# Nanobody changes against an archaeal RNase P protein

The target was archaeal ribonuclease P protein component 1.

Target sequence: MQLNRKDVIRSELIGTTIKIVDSKNPSLIGNEGKIIDETKNSFKIAYNDKTKVVLKEQITFDIKFKNQTIRVDGKLFVGKPEDRIKK

Starting nanobody, numbered sequentially along the chain: DVQLVESGGGLVQPGGSLRLSCAASGRTSSINAMGWFRQAPGKAREFVVAIVREGATIDAVSLEGRFTISRDNAKNTVYLQINSLRPEDTAVYYCASSSSGRYLLFVSEEGVDYWGQGTLVTVSS

Modelled complex:
Amino acid sequence: MQLNRKDVIRSELIGTTIKIVDSKNPSLIGNEGKIIDETKNSFKIAYNDKTKVVLKEQITFDIKFKNQTIRVDGKLFVGKPEDRIKK
Amino acid sequence: DVQLVESGGGLVQPGGSLRLSCAASGRTSSINAMGWFRQAPGKAREFVVAIVREGATIDAVSLEGRFTISRDNAKNTVYLQINSLRPEDTAVYYCASSSSGRYLLFVSEEGVDYWGQGTLVTVSS
């Protein structure tokens, strides 16, 4: 599998640089890093030379996308990258 | 199929507010995202804001929080509240929907399944 559609949704998140703009954990706010992996409930984010795992539902973050920056709630991505990808 | 009907456009003065409505009909149970785009004269259409089935929103950061989406699930209707209107907000505003959970594709328009007819908002003194 292999299928490009499955990889497109995960690829859009994995490898993207995000900036955390709100979080229940204030130490995360302002952090800018690259999503390098995700699970059902978490992102693994690379910052400089370190990595951190953050819960998707605990953050609001910005994604630079084409000519816009969009702000998204991490809850949008809770769950496996999707059934639509795998079909 | 889904049909989207916008309403609420009109002429407003700078600093004013306006609320747009978009009523969905047809196969509304298939909708995973609804939202708003706009097209100003001579410009490409751009994303404004969306709400997903679970209630979370996606916002265009450049609009500085002046655009708020809300939803009435009983009416299959979303609303766009536009505050602190500026002349550059003059545009045709389009409602859009998607059955896909690929929210970044929705923002890019590639994942939009249905469009409304558009409603014109004009901001002038």

All structures and binding effects here were predicted by computation, and none was measured.

## 1. E54G and A56Y

Together, the CDR2 changes E54G and A56Y were predicted to strengthen binding. Alanine had touched only target L76, whereas the larger tyrosine also reached target D73 and K75. Position 54 made no lasting contact either way, so the ring seemed the likelier contributor, although the changes were not separated. This variant became the current lead.

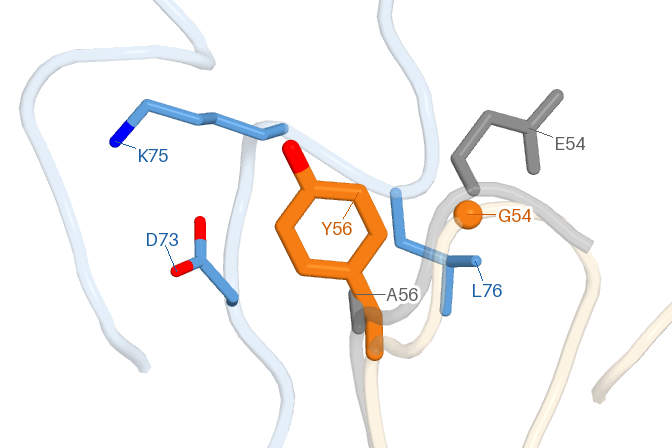
A56Y and E54G are shown with target D73, K75 and L76, with old side chains gray, new ones orange and target residues blue. Here and below, any dashes link polar atoms that lie close in one sampled model; the discussion ignores those that don't recur across predictions.

## 2. G101H, R102I and Y103Q

The modelled effect of G101H, R102I and Y103Q in CDR3 was unfavorable. Histidine reached target K87, and isoleucine removed a positive charge near target R5. However, position 103 lost its backbone hydrogen bond to target E12, and binder L104 stopped packing against that glutamate. Those losses may have outweighed the gains, but no single change could be blamed.

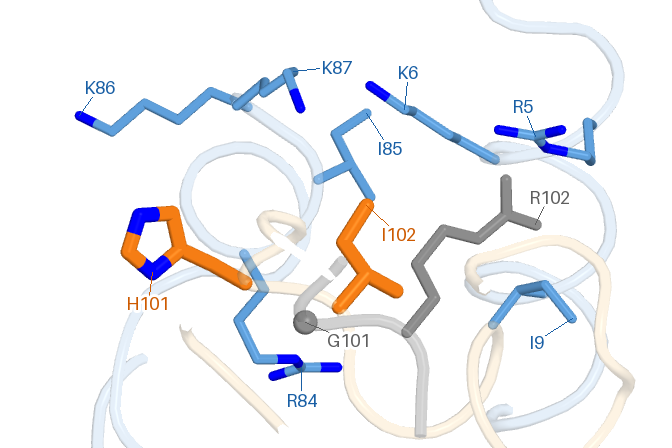
R102I and G101H are shown with target residues including R5, K6, I9, R84 and K87.

## 3. L104V

With L104V, computed binding worsened. Leucine had rested against target E12 and F65, with a backbone hydrogen bond to E12. The shorter, beta-branched valine instead met target L76, F77 and R84, while binder Y103 lost target L76. This suggested that leucine helped seat CDR3.

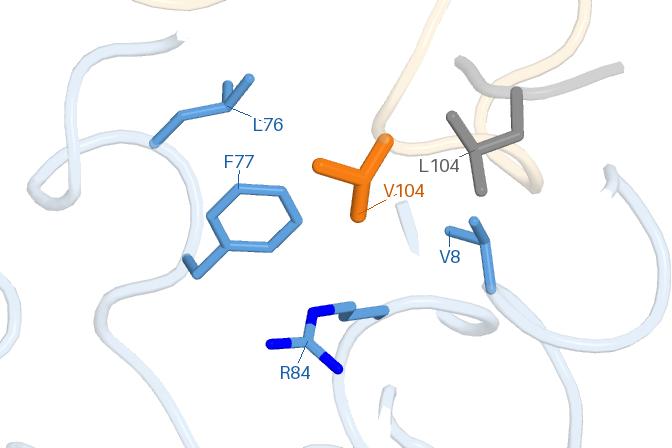
L104V is shown with target V8, L76, F77 and R84, the old binder overlaid on the new pose.

## 4. I58F and G101R

The predicted affinity of the I58F and G101R variant came out about even with the current lead. Phenylalanine covered the same hydrophobic target residues as isoleucine: I70, V72 and L76. Arginine lay against target R84 and hydrogen-bonded to the backbone of target V78, without evident net benefit. Neither change was kept.

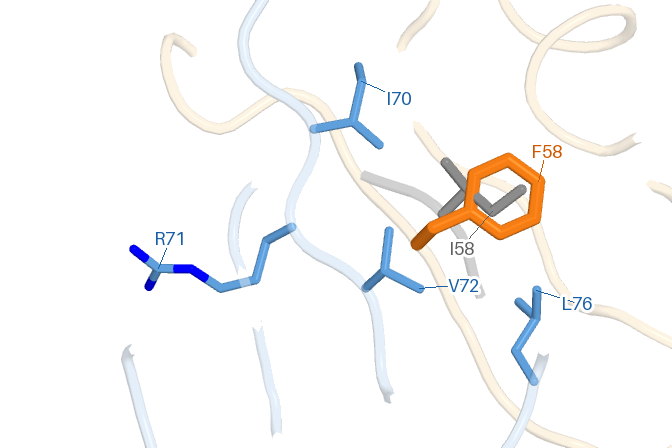
I58F is shown with target I70, R71, V72 and L76.

## 5. Y56A and S108T

Here Y56A and S108T lowered predicted binding. Returning to alanine gave up target D73 and K75, leaving only L76. In CDR3, threonine kept serine's contact with target F65 but not with K66. Either loss could have mattered.

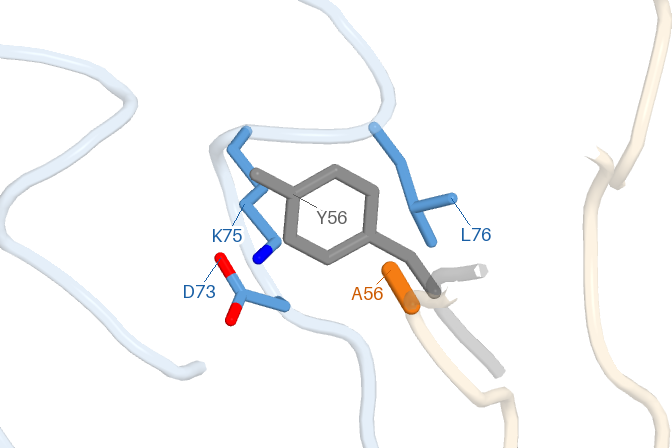
Y56A is shown with target D73, K75 and L76.

## 6. R53S and S108T

R53S with S108T was expected to leave binding essentially unchanged. Position 53 in CDR2 had no stable contact before or after, and threonine this time retained both target F65 and K66. Its tolerance here pointed to Y56A as the likelier cause of the previous decline. The current lead stayed.

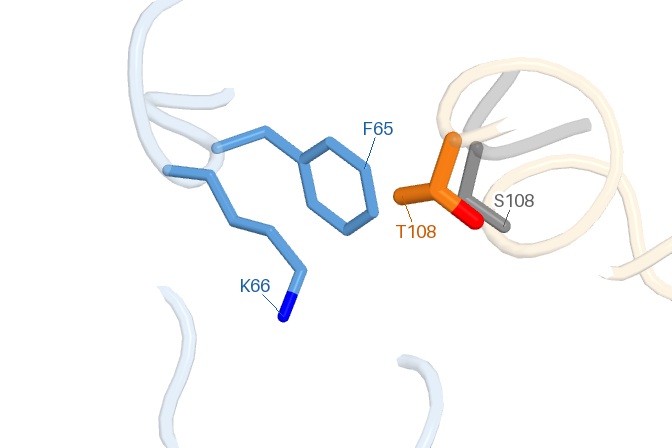
S108T is shown with target F65 and K66.

## 7. N32Y, V52T and Y103I

The computed effect of N32Y, V52T and Y103I was favorable. In CDR1, tyrosine reached target I85 and K87, where asparagine had made no lasting contact. T52 kept valine's packing against target L76 and added a hydrogen bond to the backbone of K87, the target's last residue. Binder G54 also formed a backbone hydrogen bond with it.

In CDR3, I103 preserved the backbone bond to target E12 and extended its hydrophobic contact from target L76 to F77. Credit could not be divided, and all three changes entered the current lead.

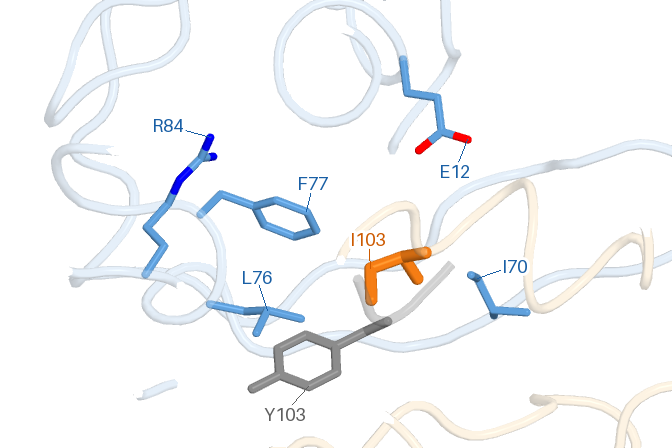
Y103I is shown with target E12, I70, L76, F77 and R84.

## 8. L104D

With L104D, modelled binding worsened sharply. Leucine had fitted against target E12, I63 and F65. Aspartate kept the F65 contact but lost the backbone hydrogen bond and placed a negative charge beside E12. The pose shifted, and binder Y32 and T52 let go of the target's C-terminal end. Repulsion and lost hydrophobic packing probably both contributed.

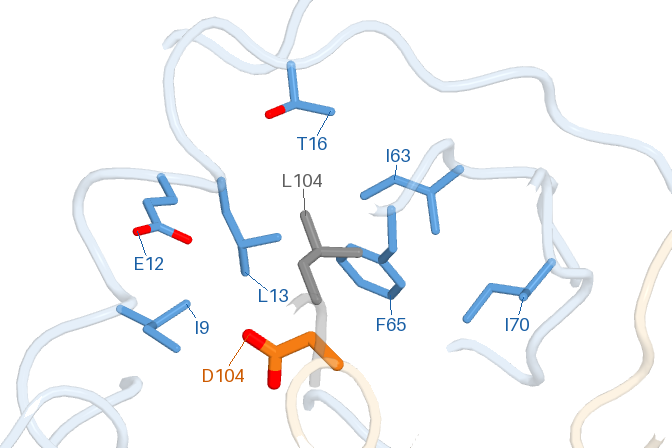
L104D is shown with target residues including E12, L13, I63 and F65.

## 9. G101R

Set against the current lead, G101R came out roughly level in predicted affinity. Unlike glycine, arginine packed against target R84, but binder Y32 lost its contacts and T52 its hydrogen bond. Gains and losses may have cancelled, and glycine was retained.

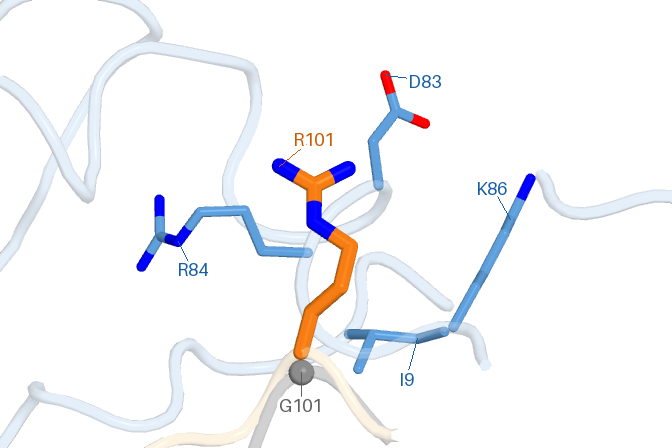
G101R is shown with target I9, D83, R84 and K86.

## 10. S100W

Here S100W kept computed binding about steady. Serine had no persistent contact, while tryptophan extended from CDR3 to target L3, R5 and V8. Binder Y32 meanwhile lost target K87. Covering more of the target's N-terminal region brought no clear advantage, and the change was dropped.

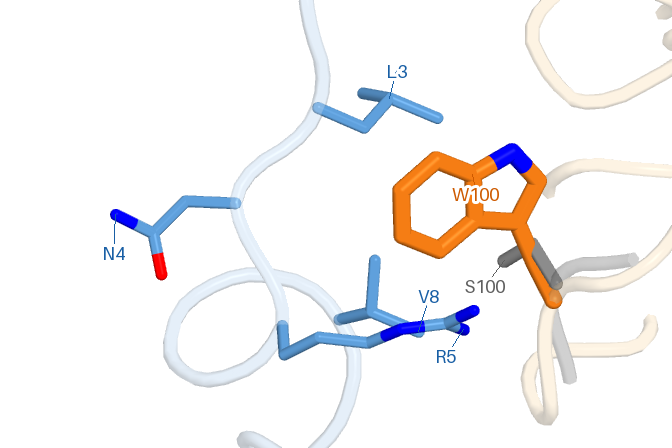
S100W is shown with target L3, N4, R5 and V8.

## 11. Y56F

Y56F was predicted to leave binding much as it was. Phenylalanine retained target D73, K75 and L76, losing only K87. The ring therefore appeared to matter more than the hydroxyl. Tyrosine remained in the current lead.

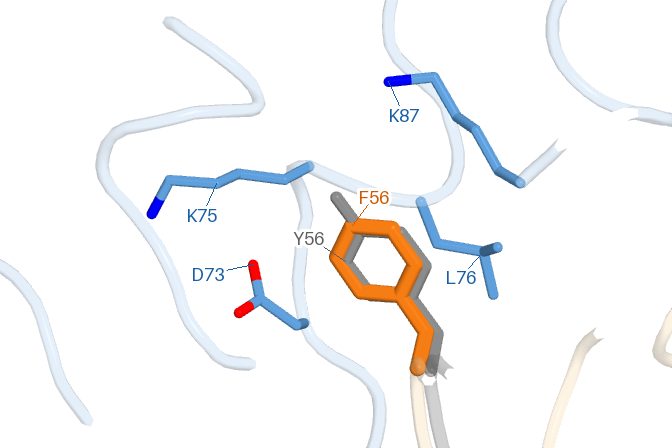
Y56F is shown with target D73, K75, L76 and K87.

## 12. R102W

R102W had an unfavorable effect on modelled binding. Arginine had touched target I9, and tryptophan added target K6 and I85. However, binder Y32 lost target K87, and binder T52 lost target L76. Accommodating the bulky ring may have disturbed more useful contacts.

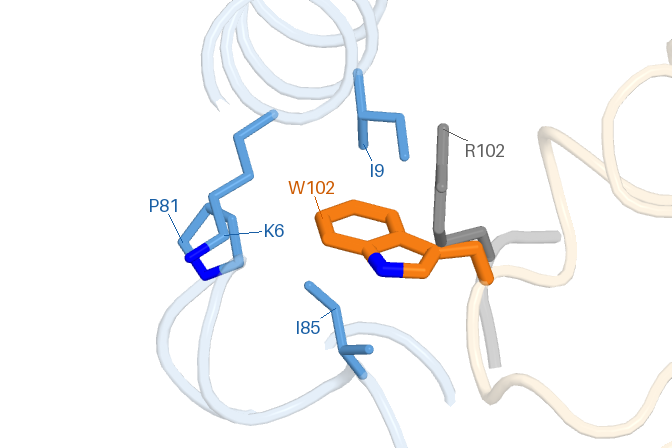
R102W is shown with target K6, I9, P81 and I85, the old binder overlaid on the new pose.

## 13. I58F

With I58F alone, predicted binding improved, and this variant became the current lead. Phenylalanine kept target I70 and V72 but gave up L76, while binder R102 gained target E12. The ring may have fitted this hydrophobic strand better, although the contacts did not clearly explain the gain. The even result in variant 4 had involved both an earlier lead and G101R, so context apparently mattered.

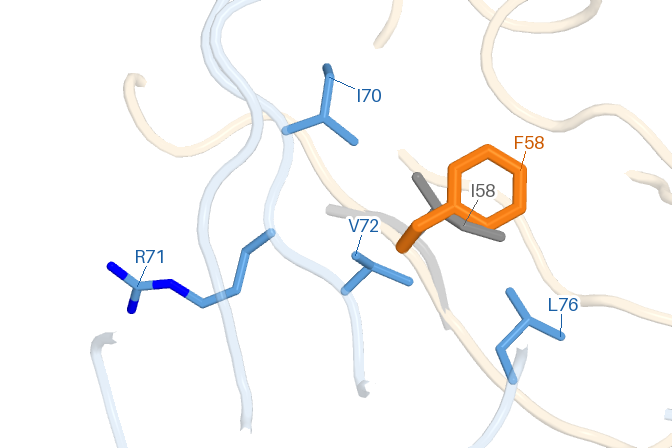
I58F is shown beside target I70, R71, V72 and L76.

## 14. G54V

The G54V variant fell behind the current lead in computed affinity. Glycine's backbone hydrogen bond to target K87 disappeared, as did the contacts of binder T52 and Y56 with that residue. Valine made no stable replacement. Glycine can adopt backbone angles unfavorable for valine, which may have let CDR2 meet the target's terminus.

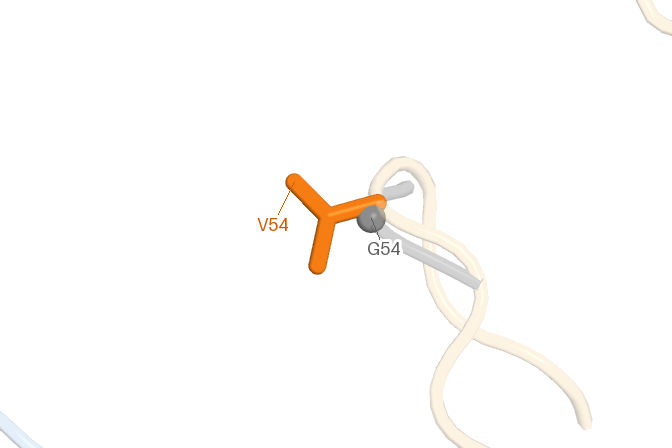
G54V is shown with the old binder overlaid on the new pose and no target residue near enough to draw.

## 15. Y56G

Here Y56G greatly lowered predicted binding. Tyrosine had lain against target K75, L76 and K87, whereas glycine only grazed L76. Binder T52 and G54 lost their hydrogen bonds to target K87, and binder Y32 lost target I85. Consistent with the alanine and phenylalanine variants, a ring here seemed to support the interface.

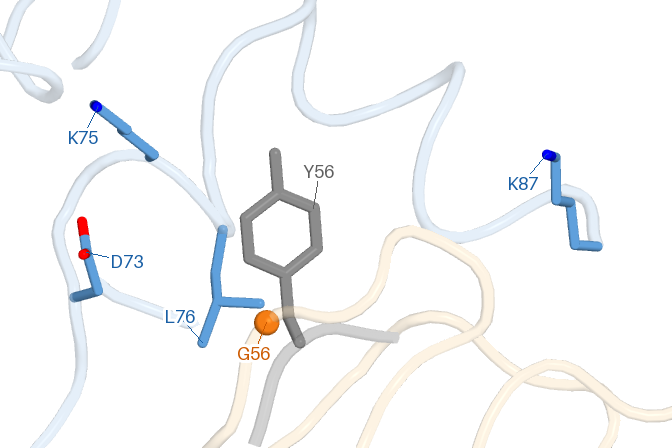
Y56G is shown with target D73, K75, L76 and K87.

## 16. R102E and L104I

R102E with L104I was expected to weaken binding severely. Isoleucine preserved leucine's contacts, but glutamate put a negative charge near target E12, where arginine had packed. The pose moved, and binder Y32, T52 and Y56 each lost a contact with the target's C-terminal end. As with L104D, repulsion was a plausible cause, though a cost from L104I could not be excluded.

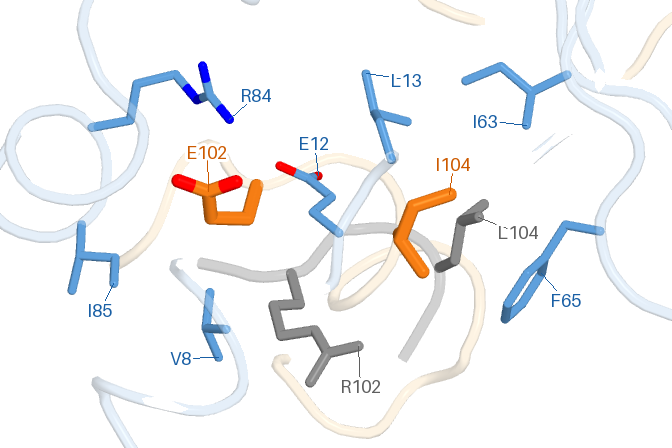
L104I and R102E are shown with target residues including V8, E12, I63 and F65.

## The final design and what the target favored

Variant 13 was the best overall, with predicted binding far better than the start. It carried N32Y, V52T, E54G, A56Y, I58F and Y103I, and its interface was modelled with confidence.

Final sequence: DVQLVESGGGLVQPGGSLRLSCAASGRTSSIYAMGWFRQAPGKAREFVVAITRGGYTFDAVSLEGRFTISRDNAKNTVYLQINSLRPEDTAVYYCASSSSGRILLFVSEEGVDYWGQGTLVTVSS

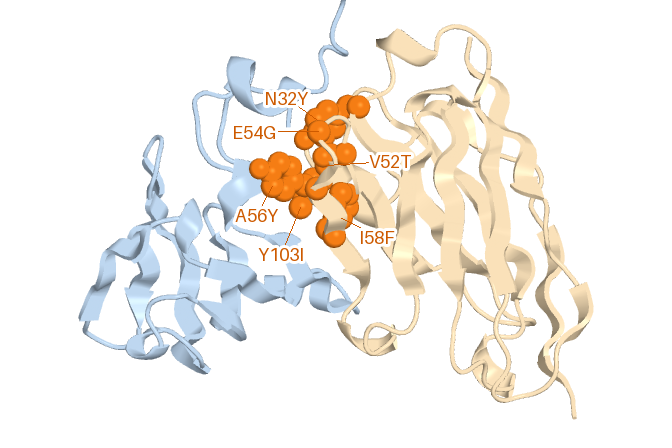
The final complex is shown with the target pale blue, the binder pale orange and side chains differing from the start as orange spheres.

The predictions favored hydrophobic packing framed by backbone hydrogen bonds. Binder F47, D59 and V61 bonded to the target strand at Q68, R71 and T69, respectively, and binder V107 covered target F65 and I70. These four positions were never varied.

In CDR2, the preference was for an aromatic ring at 56 against target K75 and L76, phenylalanine at 58 against target I70 and V72, and glycine at 54 beside target K87. Binder Y32, T52 and I103 were favored as a group, the first two holding the target's C-terminal end and the third covering target V72, L76 and F77. Leucine suited position 104, against target E12, I63 and F65.

The predictions argued against removing the ring at 56, placing valine at 54 or 104, placing tryptophan at 102, or bringing acidic side chains near target E12. Larger residues at 100 and 101 added contacts without a clear predicted gain.